# Designing a nanobody against a bacterial HTH iclR-type domain-containing protein

Target sequence (possibly one domain of the protein): MSQNSDAELTPSSPRFTPVQGQYLAFIYAYTQVLGRPPAEADLQRYFHVTPPSVHQMVLTLERLGLLSRQPGVARSIRLLAPPEALPLLRSPDHQPVKSSVQRY

Starting nanobody, numbered sequentially along the chain: QVQLVESGGGLVQAGASLRLSCAASGSISSIVLSANGWYRQAPGKQRELVAAILSFNDETNYADSVKGRFTISRDRAKNMVYLQMNSLKPEDTAVYYCNFGYYYENRYEKSWGQGTQVTVSS

Predicted structure:
Amino acid sequence: MSQNSDAELTPSSPRFTPVQGQYLAFIYAYTQVLGRPPAEADLQRYFHVTPPSVHQMVLTLERLGLLSRQPGVARSIRLLAPPEALPLLRSPDHQPVKSSVQRY
Amino acid sequence: QVQLVESGGGLVQAGASLRLSCAASGSISSIVLSANGWYRQAPGKQRELVAAILSFNDETNYADSVKGRFTISRDRAKNMVYLQMNSLKPEDTAVYYCNFGYYYENRYEKSWGQGTQVTVSS
């Protein structure tokens, strides 16, 4: 009878949406791979979203206590969520190499 | 699977140049995020990053001790990564390791080369 996975318990619900989780996972992966946090432009390119959309997401994650940053300071994002709580990073669905089926 | 093979190490005099090469072999499948790096480890010291280049946007990152002297570059067609090392100093003596960090099948993985010795005599 454990299949509902404690759905009625507030702490058992995800602390962030799936999209928010992907942003956190990317920030973590990018930092691990390059040794410094991403800039917002790196998020724009990875998620194929506009600069205002990325900025609003970063502000939302900060407000939720999932990251901190220094306003006006590039690459100052620091994750506050523990790495083990992050989802695995997914590739973008819009891989450019072989998605062009309109072409003959 | 990705395998890395370094070459180009050796014994040189201070002030000389060396170019390290790292050949990647194996299949490159769907990769979410990746970077190549060069690390070094001198006897009795911790392994340290020397230089890295991000596949996503070709950004580079250098250790302060090598800025202006070392240059990381890549040849995507040949799957090669290079470290040009100019104005070598005795303190650059170390084993240099090529590194490739990447996400594959939703997992973060790292591959390392075997290392190549660089010795700089005074």

All structures and binding changes described here come from computer prediction, and none was measured at the bench.

## 1. Y103W

What happens when the binder's Y103, in CDR3, becomes tryptophan?

Prediction: The swap is neutral. The tyrosine rests against target A29 and L89, and the larger indole keeps both while also reaching Y28 and Q32. That wider coverage brings no computed advantage here, so the starting design remains the parent, the best design so far and the base for the next mutant.

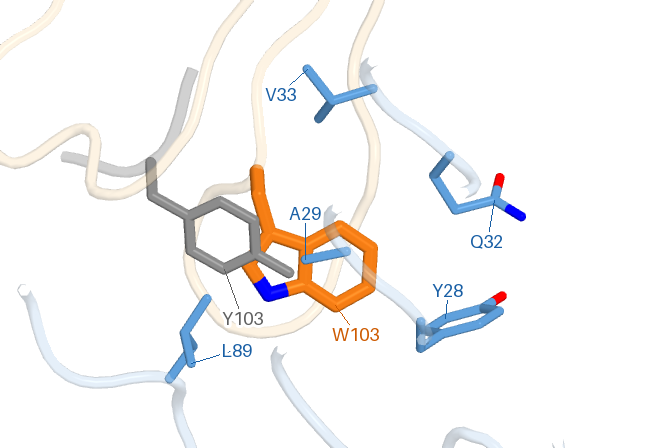
Y103W beside target Y28, A29, Q32, V33 and L89, with the old side chain in gray, the new one in orange and the target's residues in blue. Only one of the repeated predictions is pictured each time, with dashes for its possible hydrogen bonds; the text follows the consensus of the predictions, so the two can differ.

## 2. Y108L

How does the binder respond to leucine in place of Y108, also in CDR3?

Prediction: Computed binding holds steady, and the parent is kept. Leucine touches target Q32 and V33 just as tyrosine does, which suggests that the ring and hydroxyl are dispensable. Elsewhere, binder L33 gains a contact with target L89, while binder L54 loses target L34 and binder Y103 loses target L89.

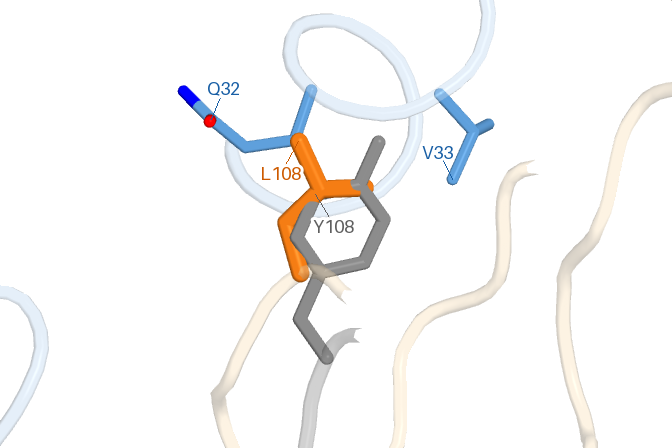
Y108L with target Q32 and V33, the old binder laid onto the new pose.

## 3. L54Q

What follows from replacing the binder's L54, in CDR2, with glutamine?

Prediction: This swap is deleterious, and the parent stays. Leucine lies against target Y30 and L34, a largely nonpolar surface. The mutant cannot be placed reliably on the target, so its contacts are unknown. A reasonable inference is that a polar amide, which gives up water when buried, suits this patch less well than leucine.

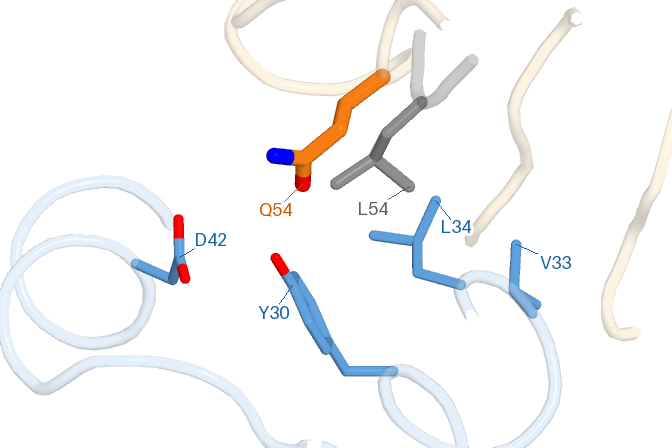
L54Q with target Y30, V33, L34 and D42.

## 4. F56Y

What does adding a hydroxyl to the binder's F56, in CDR2, do?

Prediction: F56Y is neutral and is not carried forward. Phenylalanine leans on target R45 and Y46, whereas tyrosine keeps only Y46. Over in CDR3, binder N106 gains a hydrogen bond to the backbone of target L86. Either ring seems acceptable, with no evident benefit from the hydroxyl.

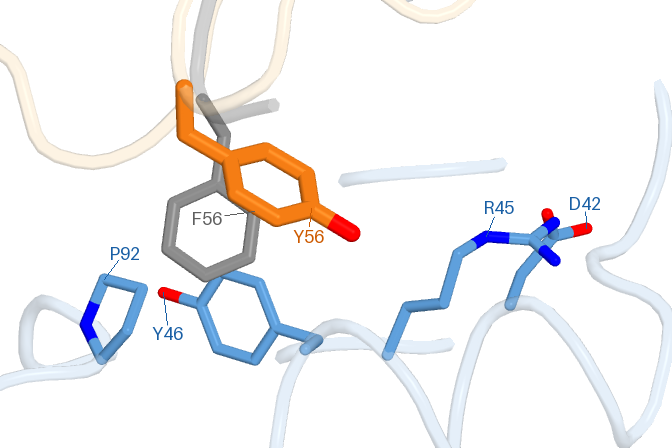
F56Y with target D42, R45, Y46 and P92, the old binder laid onto the new pose.

## 5. L33P

How does proline fare in place of the binder's L33, in CDR1?

Prediction: Computed binding goes down sharply, so the parent stands. Leucine nestles among target F26, A29, Y30 and V33, a hydrophobic patch on a helix. No dependable binding arrangement emerges for the mutant. Proline has a shorter reach, lacks a backbone NH and restricts the loop's shape, so both lost packing and a distorted CDR1 could contribute.

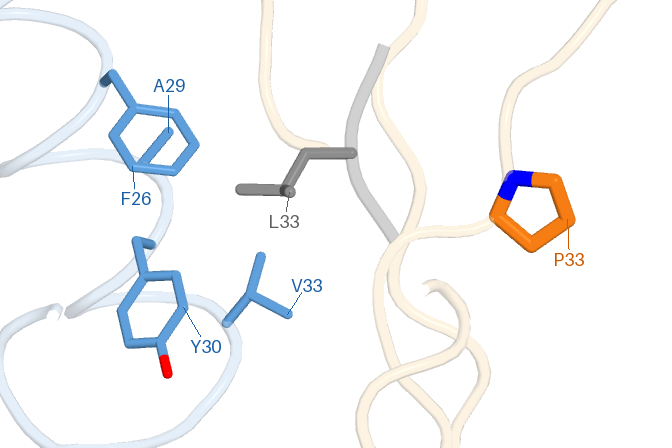
L33P with target F26, A29, Y30 and V33, the mutant laid onto the earlier design's pose.

## 6. A35W

What is the effect of tryptophan at the binder's A35, in CDR1?

Prediction: A35W is deleterious, and alanine is retained. Its methyl group meets target V33 in the parent, while the mutant's position on the target is uncertain. A spot where so short a side chain already reaches the target probably has too little room for an indole.

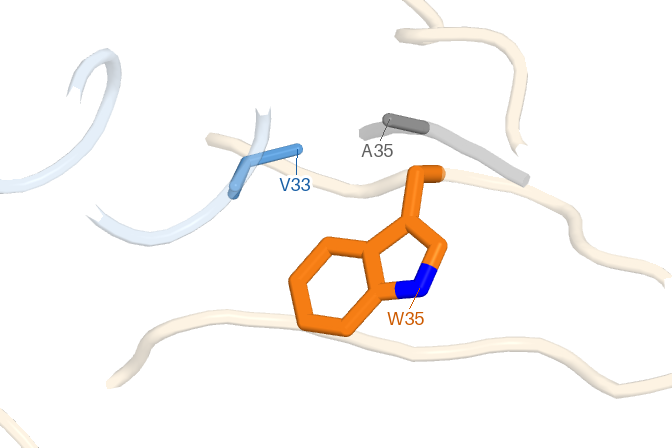
A35W with target V33.

## 7. N106Y

What if the binder's N106, in CDR3, becomes tyrosine?

Prediction: Computed binding is essentially unchanged, as is the choice of parent. Asparagine touches target L88, and tyrosine extends that contact to P87. Both target residues lie in a loop, which appears to accept a small polar group or an aromatic ring without a clear preference.

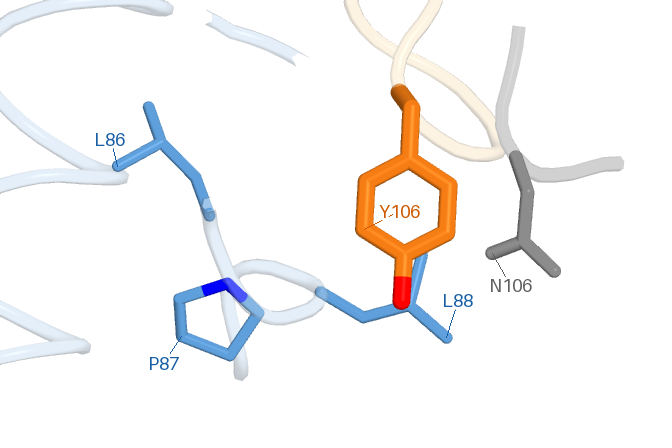
N106Y with target L86, P87 and L88, the old binder laid onto the new pose.

## 8. Y103R

How does arginine compare with tyrosine at binder position 103?

Prediction: Computed binding goes down, and the swap is dropped. Tyrosine covers the nonpolar side chains of target A29 and L89, but the arginine mutant yields no trustworthy placement. Since tryptophan is tolerated, this site likely prefers a broad aromatic face to a flexible, charged side chain.

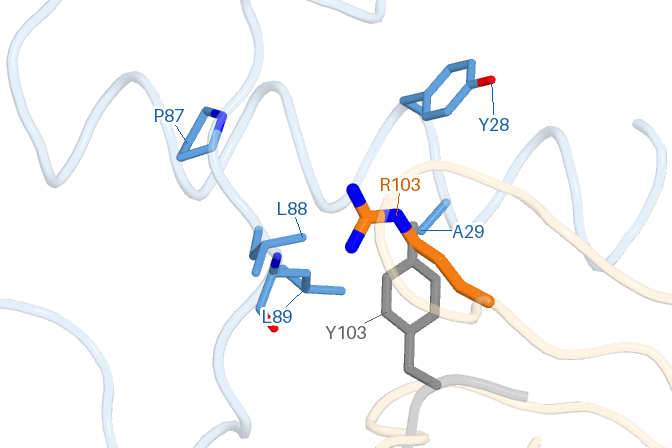
Y103R with target Y28, A29, P87, L88 and L89.

## 9. S34N

What comes of changing the binder's S34, in CDR1, to asparagine?

Prediction: The mutant is level with the parent, which is kept. Serine and asparagine each only graze target V33, so neither seems to contribute much directly. Binder E59 picks up a contact with target L34, without a noticeable computed benefit.

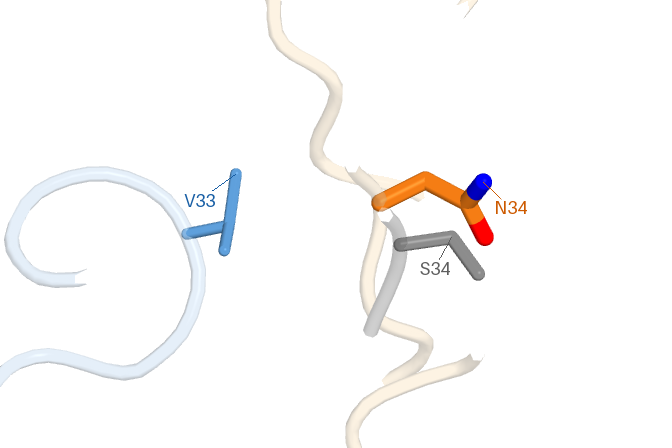
S34N with target V33.

## 10. S34T

What about threonine at the same binder position?

Prediction: S34T is strongly deleterious, and serine stays. The mutant has no reliable placement, and serine's faint contact with target V33 does not explain such a drop. Size alone is an unlikely cause, because asparagine is tolerated. Threonine branches right beside the backbone, unlike the other two, and may disturb the loop that positions binder L33 and A35.

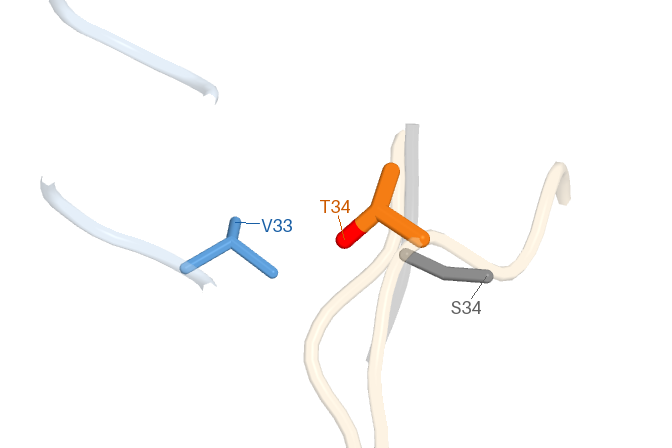
S34T with target V33, the mutant laid onto the earlier design's pose.

## 11. E59V

What happens when valine replaces the binder's E59, in CDR2?

Prediction: Computed binding goes up by a large margin, and this mutant becomes the parent. Glutamate forms a hydrogen bond with target Y30 and salt bridges with R36 and R75, but it also sits near the negatively charged D42. Valine gives up those bonds and only brushes target Y30, L34, D42 and R75. Meanwhile, binder Y103 gains contacts with target Q32 and V33 and loses L89.

With so little new packing at position 59, the gain may come mostly from removing the carboxylate. Repulsion from target D42, together with the cost of stripping water from a charge, could outweigh what the salt bridges provide.

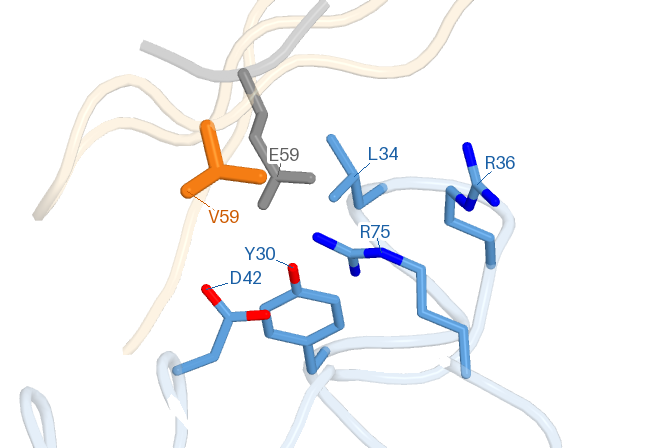
E59V with target Y30, L34, R36, D42 and R75.

## 12. L54Y

With V59 in place, how does tyrosine do at the binder's L54?

Prediction: The swap is strongly deleterious, leaving the E59V design as the parent. Leucine still sits against target Y30 and L34, whereas the mutant cannot be positioned with any certainty. Tyrosine may be too bulky and rigid for this space. Together with the glutamine result, this suggests a site that favors a medium-sized, wholly nonpolar side chain.

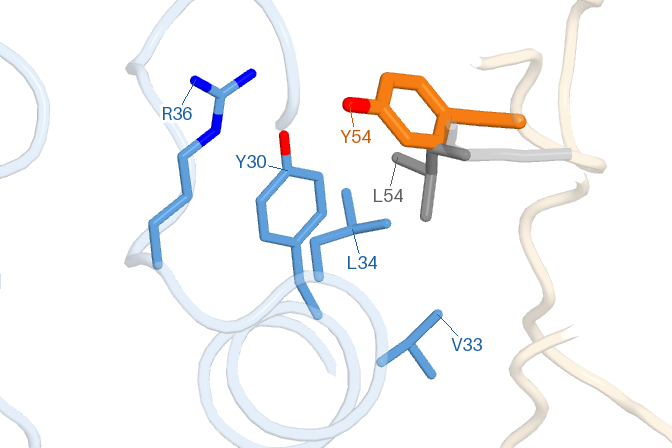
L54Y with target Y30, V33, L34 and R36.

## 13. Y103W

What does tryptophan at binder position 103 do in the parent carrying V59?

Prediction: This time the swap is beneficial, and it is carried forward. Tyrosine in this parent touches target Y28, A29, Q32 and V33. Tryptophan keeps Y28, A29 and Q32 but trades V33 for L89. Binder N106 also gains hydrogen bonds to the backbone of target P87 and L89, while binder L33 loses its contact with target V33.

The indole may help by spanning the target's helix and loop, steadying CDR3 against both. It has the same partners in mutant 1, where it is neutral, so its computed value evidently depends on the rest of the binder.

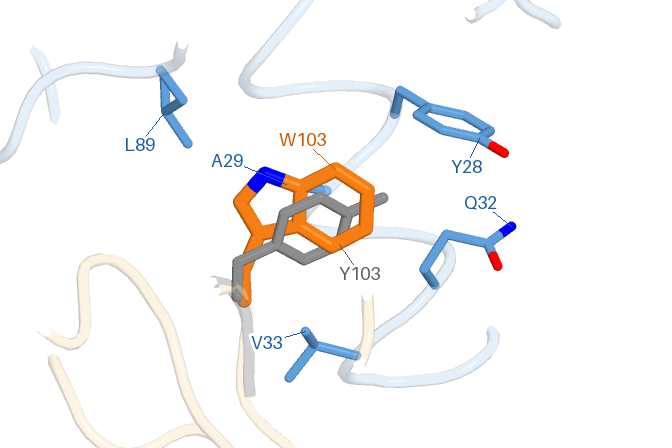
Y103W with target Y28, A29, Q32, V33 and L89.

## 14. Y108L

How does leucine at binder position 108 fare alongside V59 and W103?

Prediction: Computed binding goes up, making this mutant the parent. Tyrosine touches target Q32 and V33, while leucine retains only V33. Binder V32 gains a contact with target S91. These shifts do not clearly explain the gain, though a compact aliphatic group may fit target V33 better once W103 is nearby. The same swap is neutral in the starting design, so context again appears to matter.

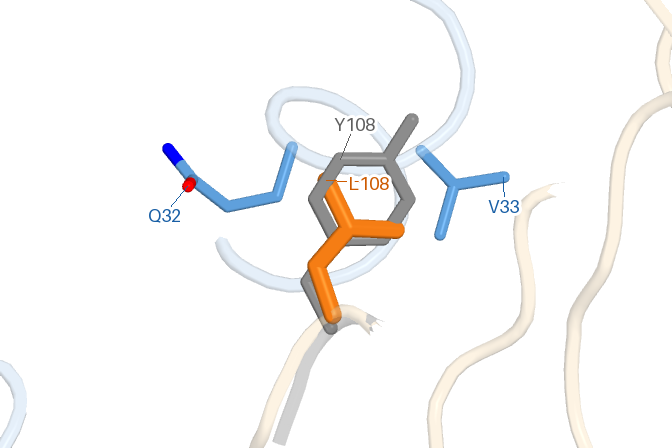
Y108L with target Q32 and V33.

## 15. N57D

What results from turning the binder's N57, in CDR2, into aspartate?

Prediction: N57D is neutral, so the parent is unchanged. Asparagine makes a hydrogen bond to target D42 and rests against R45. Aspartate forms a salt bridge with R45 but exchanges the hydrogen bond for a like charge near D42, and these effects plausibly cancel. Binder F56 also loses contact with target F26, as does binder V59 with target L34.

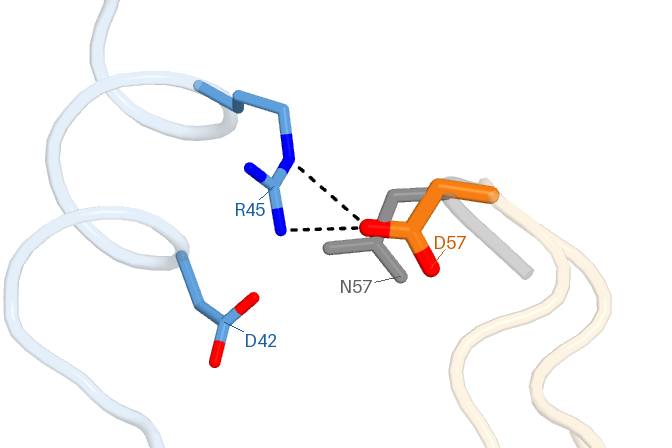
N57D with target D42 and R45.

## 16. E105R

What does reversing the charge of the binder's E105, in CDR3, do?

Prediction: Computed binding stays about the same, and the swap is not kept. Glutamate and arginine each make only glancing contact with target L88. With no charged partner evident on the target, the sign of the charge seems to matter little here.

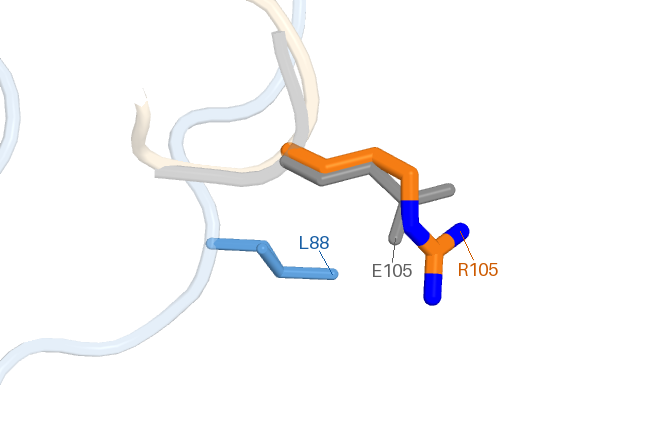
E105R with target L88.

## The final design

The best design overall is mutant 14, which combines E59V, Y103W and Y108L. It is predicted to bind far better than the starting nanobody, and its interface is modelled with confidence.

Final sequence: QVQLVESGGGLVQAGASLRLSCAASGSISSIVLSANGWYRQAPGKQRELVAAILSFNDVTNYADSVKGRFTISRDRAKNMVYLQMNSLKPEDTAVYYCNFGYWYENRLEKSWGQGTQVTVSS

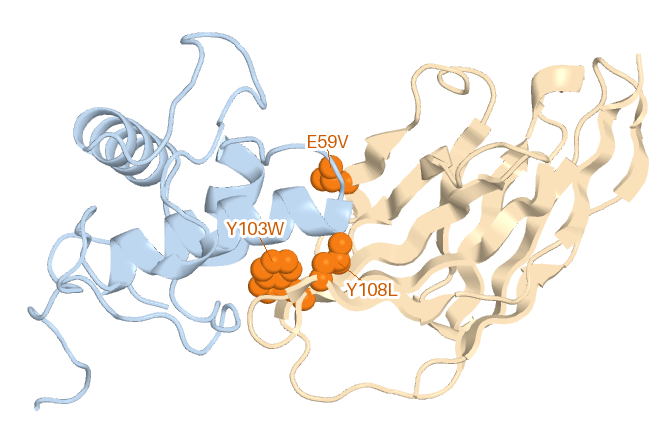
The whole final complex, with the target in pale blue, the binder in pale orange and the side chains that differ from the start as orange spheres.

## What this target wants from a binder

The predictions favor close nonpolar packing on the target's helical face from F26 to L34. Binder L33 covers target F26, A29, Y30 and V33, and binder L54 meets target Y30 and L34. Leucine is preferred to the alternatives tried at both positions. Target V33 is also met by the binder's small A35 and by L108. A broad aromatic side chain at binder position 103, best as tryptophan once V59 is present, joins the target's helix to its loop residue L89.

Around the target's charged cluster of R36, D42, R45 and R75, the predictions favor uncharged valine over glutamate at binder position 59, while a salt bridge from position 57 adds no net benefit. An aromatic ring suits binder position 56, beside target Y46. Binder N61 and N106 supply hydrogen bonds to the target's backbone in the final model, although position 106 accepts tyrosine in the starting design and position 105 tolerates either charge.

The binder swaps to avoid, on these predictions, are proline at 33, threonine at 34, a bulky ring at 35, glutamine or tyrosine at 54, and arginine at 103.